The target is a polyketide cyclase from an unclassified Oleiphilus, possibly just one domain of it: MSVNTIKMKQIFNAPVSEVFATLSDHNTFGKICGINMSRVVDGADGANGLGSVREIKIGILPGFEETITEFKPDEFIQYKITKGSPIKNHVGELRFSEEGGATTLDYTIELESKIPLTTSIISKGLEQGISKGLQKYAQSL

The starting binder is a nanobody, numbered sequentially along its chain: QVQLVESGGGLVQAGGSLRLSCAASGSIRKAFLTGWYRQAPGKQRELVAAILSNGFKEYADSVKGRFTLSRDNAKNTVYLQMNSLKPEDTAVYYCNVFVRDSYWGQGTQVTVSS

Co-folded model of the target and the binder:
């Protein structure tokens, strides 16, 4: 069994309410990370909140879905794969904190690939893409 | 269904080069992952090189700088250019393509002599 953990840290020169609003919006988050992503089910207490679902499309693959399983405004988001994917055991966690008007994001992803011996390469590719997108967003602030 | 046929293997002296080809019966343009694996006698299969749908490529440490993976989407063919070959590169090489499921070729033998 080969589960990889990706750990990313990004500092944003903006208040946590602004950063959280941006990164919690599924469509905007997808654009930032360079991932074809759209919300397909609204959450109970807000379109992007708890129970909301986003579809991810990769090439010709049937879309797979991630569901928001924890949502604490300005603090924490957890999501899990809930439908189809070449990736299994995919859990993402975004932890936000604020100090001195700046926001720190600690973003952890656990995953395992269904494709033999590819978990490491897939993890590296995902980490590079997400980190680059987050860095670009941070620079725009 | 996608069928994969590998070719380009053979016997080569150490320091030489080979180019492996993997012809697919269907489109590989938007495959999530395309890769080459190898298995030497008595050893476990290992990933040699892979390319993800977003263009990210990675290679096993043992082949970095010597092997190059590429795709020709018009020909539905994946290539592995192997340079500076060593006896430890001797193995059966397998092509793998993941579109909606994982598809494998039958393998092509590469033998590197001293």
């Amino acid at each position: 069994m080969s589960v990889n953990t990706i750990k990313m840290k990004q500092i944003f020169n903006a208040p946590v309410s602004e950063v959280f609003a941006t990164l919690s919006d599924h469509n905007t988050f997808g654009k930032i990370c360079g991932i074809n992503m759209s919300r397909v089910v609204d959450g109970a207490d807000g379109a992007n909140g708890l129970g909301s679902v986003r579809e991810i499309k990769i090439g010709i693959l049937p879309g797979f879905e991630e569901t928001i399983t924890e949502f604490k405004p300005d603090e924490f988001i957890q999501y899990k794969i809930t439908k189809g994917s070449p990736i299994k055991n995919h859990v993402g966690e975004l932890r936000f904190s604020e100090e001195g008007g700046a926001t720190t994001l600690d973003y952890t992803i656990e995953l395992e690939s269904k494709i033999p011996l590819t978990t490491s390469i897939i993890s590296k590719g995902l980490e590079q893409g997400i980190s680059k997108g987050l860095q670009k967003y941070a620079q725009s602030l | 269904q996608v069928q994969l046929v590998e070719s380009g293997g053979g016997l080569v002296q150490a320091g030489g080069s080979l180019r492996l080809s993997c012809a697919a019966s269907g489109s590989i343009r938007k495959a999530f992952l395309t890769g080459w694996y190898r298995q030497a006698p008595g050893k476990q299969r290992e990933l040699v090189a892979a390319i993800l749908s977003n263009g990210f490529k990675e290679y096993a440490d043992s082949v970095k700088g010597r092997f190059t993976l590429s795709r020709d989407n018009a020909k539905n063919t994946v290539y592995l250019q192997m340079n500076s070959l060593k006896p430890e590169d001797t193995a059966v090489y397998y092509c793998n393509v993941f579109v909606r499921d994982s598809y494998w070729g039958q393998g092509t033998q590469v033998t590197v002599s001293s």

All structures and mutation effects here are computed predictions, not measurements.

## Mutant 1

Q: Binder L33 in CDR1 touches target I115, T118 and I122; E58 in CDR2 touches target I121 and salt-bridges to K124. What does L33->I + E58->D do?

A: Predicted affinity increases, making this the best design so far. I33 loses I122, D58 keeps its partners, and binder K64 comes near the like-charged target K124. These contacts do not explain the gain.

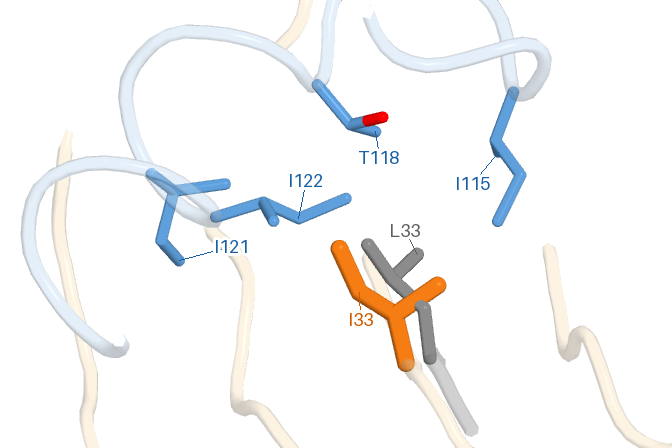
L33->I near target I115, T118 and I122, with the old side chain gray, the new orange and target residues blue. In every panel, a dashed line is a polar contact in that particular model; only those that persist from model to model count as bonds in the text.

## Mutant 2

Q: In CDR2, N54 grazes target G125, while F56 lies along helix residues I121, K124, G125 and Q128. How does N54->E + F56->G fare?

A: It ranks far worse, with no reliable placement. Losing the broad aromatic face is a plausible cause, though E54 may contribute.

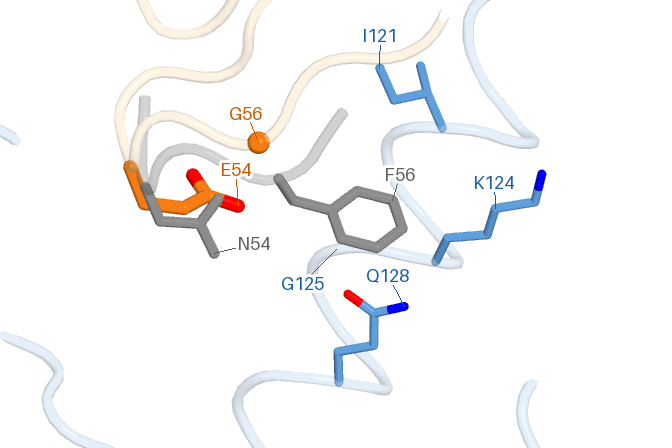
N54->E + F56->G beside target I121, K124, G125 and Q128.

## Mutant 3

Q: Binder I33 meets target I115 and T118, and L52 in CDR2 meets I121 and I122. What follows from I33->L + L52->F?

A: The predicted effect is strongly negative, and the binding mode is uncertain. Leucine at 33 was accommodated originally, so suspicion falls on F52 crowding the helix.

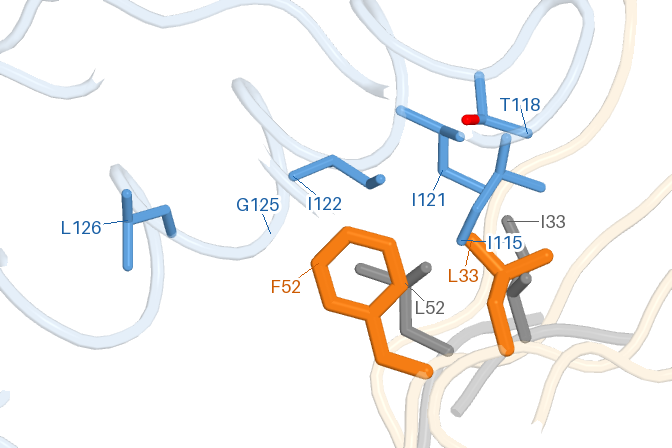
I33->L + L52->F near target I115, T118, I121 and I122.

## Mutant 4

Q: Binder F56 covers the target helix, and D58 pairs with its K124. What about F56->N + D58->W?

A: This mutant is predicted to bind far worse and has no trustworthy docked structure. It gives up both a hydrophobic ring and a complementary charge, and either could matter.

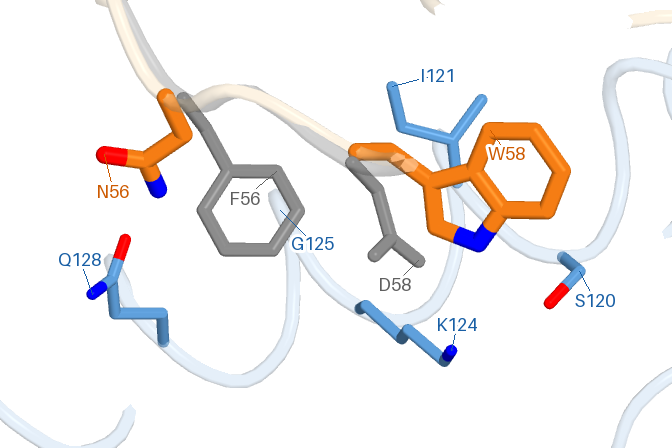
F56->N + D58->W laid onto the earlier design's pose, beside target I121, K124, G125 and Q128.

## Mutant 5

Q: Binder F32 in CDR1 contacts target I58, L61, P86, I115 and I122; F98 in CDR3 shares L61, P86 and I115. What does F32->Y + F98->L bring?

A: Predicted affinity decreases sharply, leaving no dependable pose. This greasy patch may dislike a hydroxyl, a smaller side chain, or both.

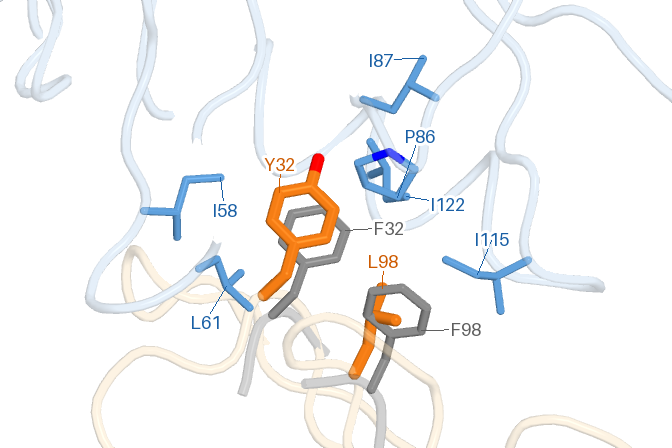
F32->Y + F98->L among target I58, L61, P86 and I115.

## Mutant 6

Q: Binder F32 fills that patch, and V99 in CDR3 touches target I60. How does F32->L + V99->I compare?

A: It ranks worse. L32 retains target I58, L61 and P86 but loses I115 and I122, while I99 only brushes L61. Leucine seems too small to span the patch.

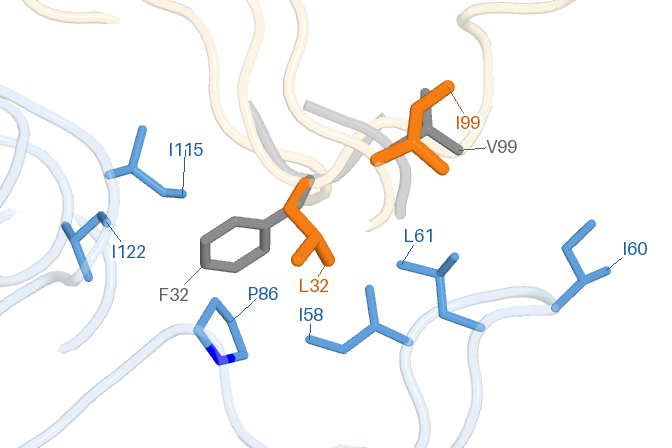
F32->L + V99->I near target I58, I60, L61, I115 and I122.

## Mutant 7

Q: Binder F98 reaches target L61, P86 and I115, with V99 against I60. What happens with F98->L + V99->T?

A: The pair is predicted to be harmful. T99 keeps I60, but L98 holds only I115. Binder Y37 also loses its hydrogen bond to target P116, and L47 leaves L117, suggesting that the nanobody shifts without the ring.

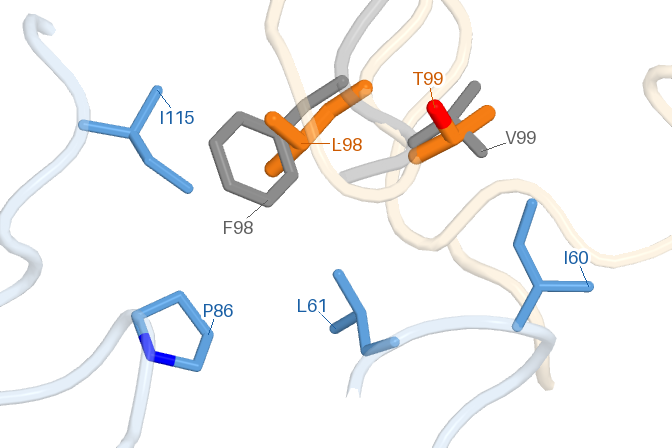
F98->L + V99->T near target I60, L61, P86 and I115.

## Mutant 8

Q: Binder D58 meets target I121 and K124, and R100 in CDR3 skims I60, L61 and P62. What is the effect of D58->G + R100->Y?

A: Predicted affinity decreases. Y100 rests against L61 and P62, but G58 hardly reaches I121 and cannot form the salt bridge, which probably outweighs any benefit.

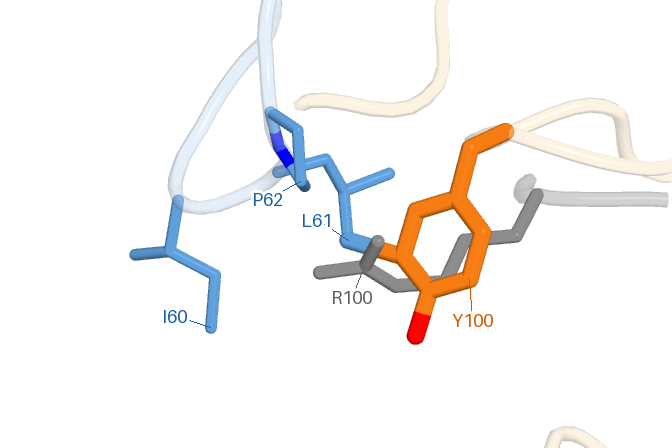
R100->Y beside target I60, L61 and P62.

## Mutant 9

Q: Binder R29 and A31 in CDR1 make no lasting target contact. What does R29->D + A31->P do?

A: It is predicted to bind better and becomes the best design so far. D29 lies against target G59, I60 and L61, hydrogen-bonding to the backbone of I60 and L61, while P31 grazes I58. Binder K30 moves from target G59 to I58, and I33 regains I122. A carboxylate suits backbone NH groups and proline may stiffen CDR1, but their contributions are not separated.

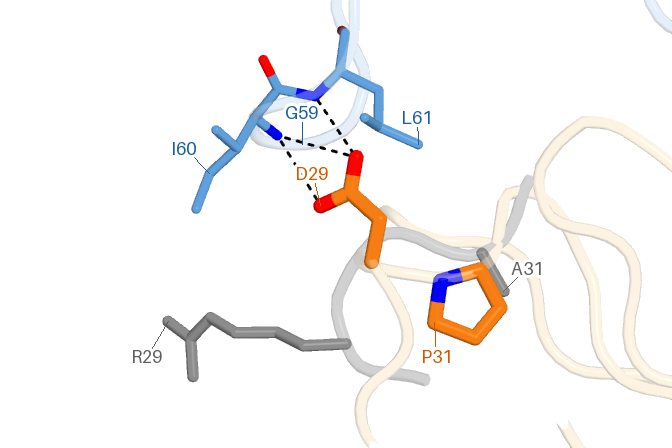
R29->D + A31->P at target G59, I60 and L61, with the old binder laid onto the new pose.

## Mutant 10

Q: Binder D29 bonds to the target loop's backbone, and D58 to K124. How does D29->L + D58->M fare?

A: It ranks far worse, and no convincing complex emerges. Neither hydrophobic side chain can replace those polar bonds, which likely explains the drop.

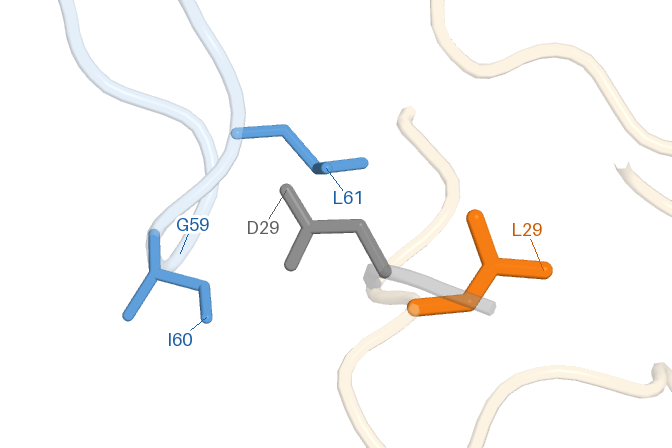
D29->L beside target G59, I60 and L61.

## Mutant 11

Q: Binder D29 holds target I60 and L61, while A50 in CDR2 touches I121. What about D29->N + A50->V?

A: The predicted effect is strongly negative, with the nanobody's position unresolved. A neutral amide may grip the backbone less well, or valine may crowd I121.

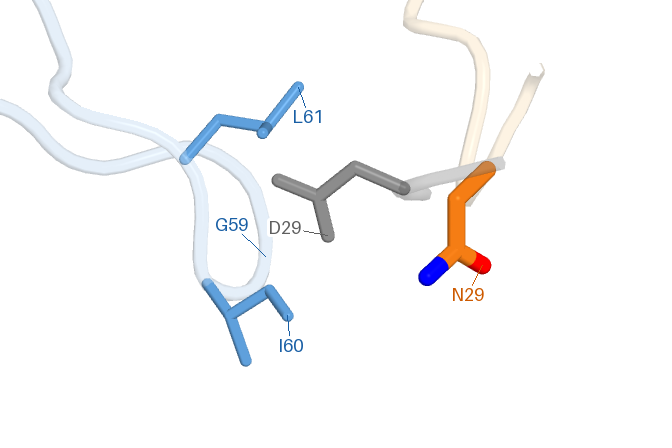
D29->N beside target G59, I60 and L61.

## Mutant 12

Q: Binder D29 engages the target loop and F56 the helix. What follows from D29->N + F56->Y?

A: Predicted affinity decreases greatly. Y56 preserves the helix contacts, whereas N29 loses the backbone bonds and merely brushes target I58, G59 and I60. That points toward the missing carboxylate, without clearing tyrosine.

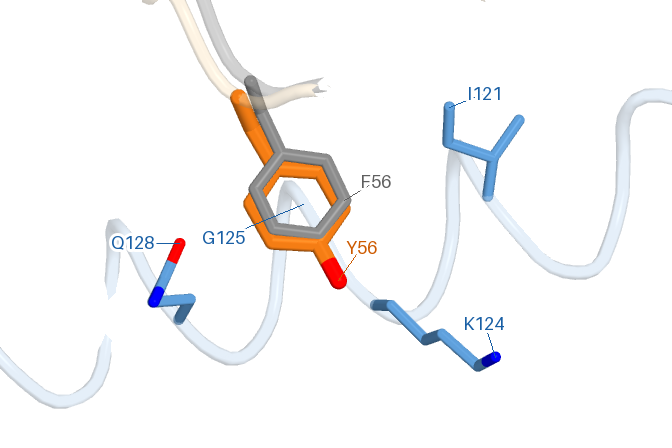
F56->Y against target I121, K124, G125 and Q128.

## Mutant 13

Q: Binder K30 leans on target I58, and F98 on P86 and I115. What does K30->S + F98->L do?

A: It is predicted to bind far worse. S30 just grazes target G59, L98 loses P86, and binder D29 loses its backbone bonds. The smaller side chains may leave CDR1 poorly supported.

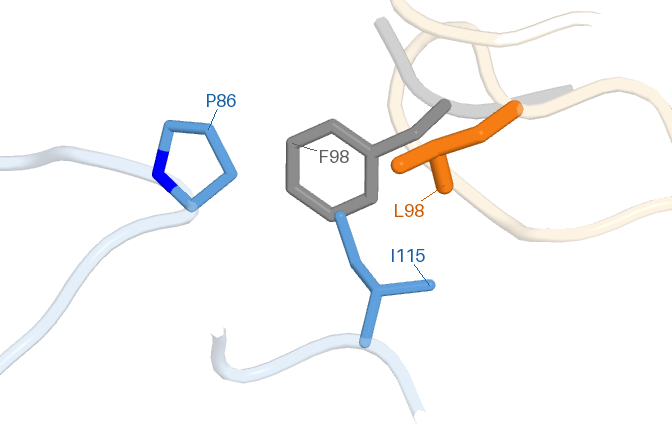
F98->L near target P86 and I115.

## Mutant 14

Q: Binder K57 in CDR2 lightly contacts target I121, while F98 meets P86 and I115. How does K57->T + F98->L compare?

A: It ranks far worse. T57 has no stable contact, though L98 keeps both partners. Binder K30 lets go of target I58, and R100 of L61 and P62. Every mutant containing L98 ranks worse, suggesting that the ring helps seat its neighbors.

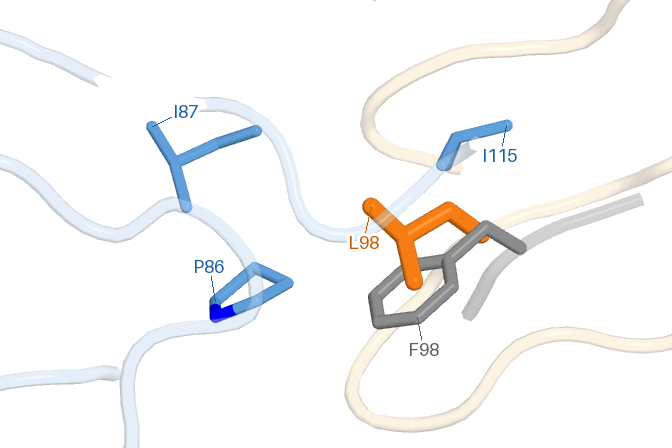
F98->L near target P86, I87 and I115.

## Mutant 15

Q: Binder I33 touches target I115, T118 and I122, and D58 meets I121 and K124. What does I33->F + D58->E bring?

A: The pair is predicted to be very harmful. E58 keeps the salt bridge and binder N54 gains a backbone bond to target G125, but F33 loses I122 and D29 loses L61. The bulkier ring may displace CDR1.

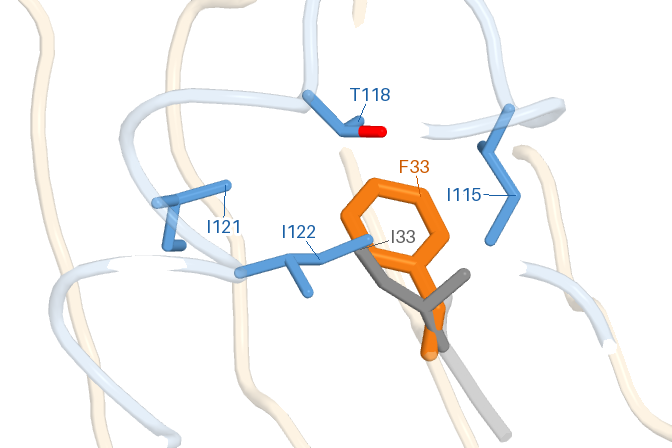
I33->F near target I115, T118 and I122.

## Mutant 16

Q: Binder F56 covers the helix, while R100 touches target L61 and hydrogen-bonds to the P62 backbone. What happens with F56->W + R100->V?

A: Predicted affinity decreases steeply, and no credible pose remains. Tryptophan may be too large here, and valine lacks arginine's reach and side-chain hydrogen bonding.

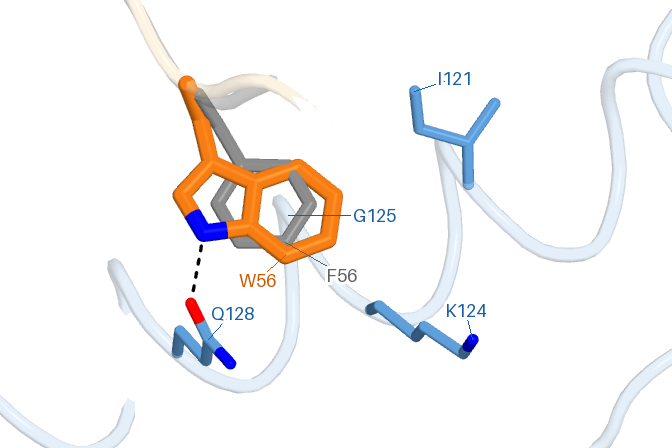
F56->W beside target I121, K124, G125 and Q128.

## What the target favors

The best design overall is mutant 9, carrying R29->D + A31->P + L33->I + E58->D. It ranks far better than the start, with a moderately confident predicted interface: QVQLVESGGGLVQAGGSLRLSCAASGSIDKPFITGWYRQAPGKQRELVAAILSNGFKDYADSVKGRFTLSRDNAKNTVYLQMNSLKPEDTAVYYCNVFVRDSYWGQGTQVTVSS

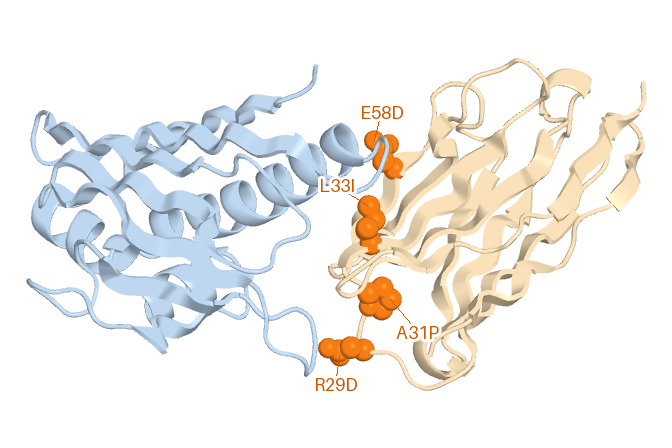
The final complex, with the target pale blue, the binder pale orange and side chains differing from the start as orange spheres.

The predictions favor a hydrophobic center: binder F32 and F98 against target P86 and I115, with aliphatic I33 alongside. Against the target's I121 to Q128 helix, they favor phenylalanine at binder 56, small A50 and aliphatic L52. Framework Y37 and L47 meet target P116 and L117, but are never varied.

At the edges, they favor aspartate at binder 29, accompanied by P31, for the backbone of target I60 and L61, and aspartate at 58 for target K124. Binder K30 and R100 add further loop contacts.

Designs rank worse when they remove those acids, shrink the central rings, replace F56, or add bulk at binder 33, 50 or 52. Because every mutation comes paired with another, these preferences remain inferences.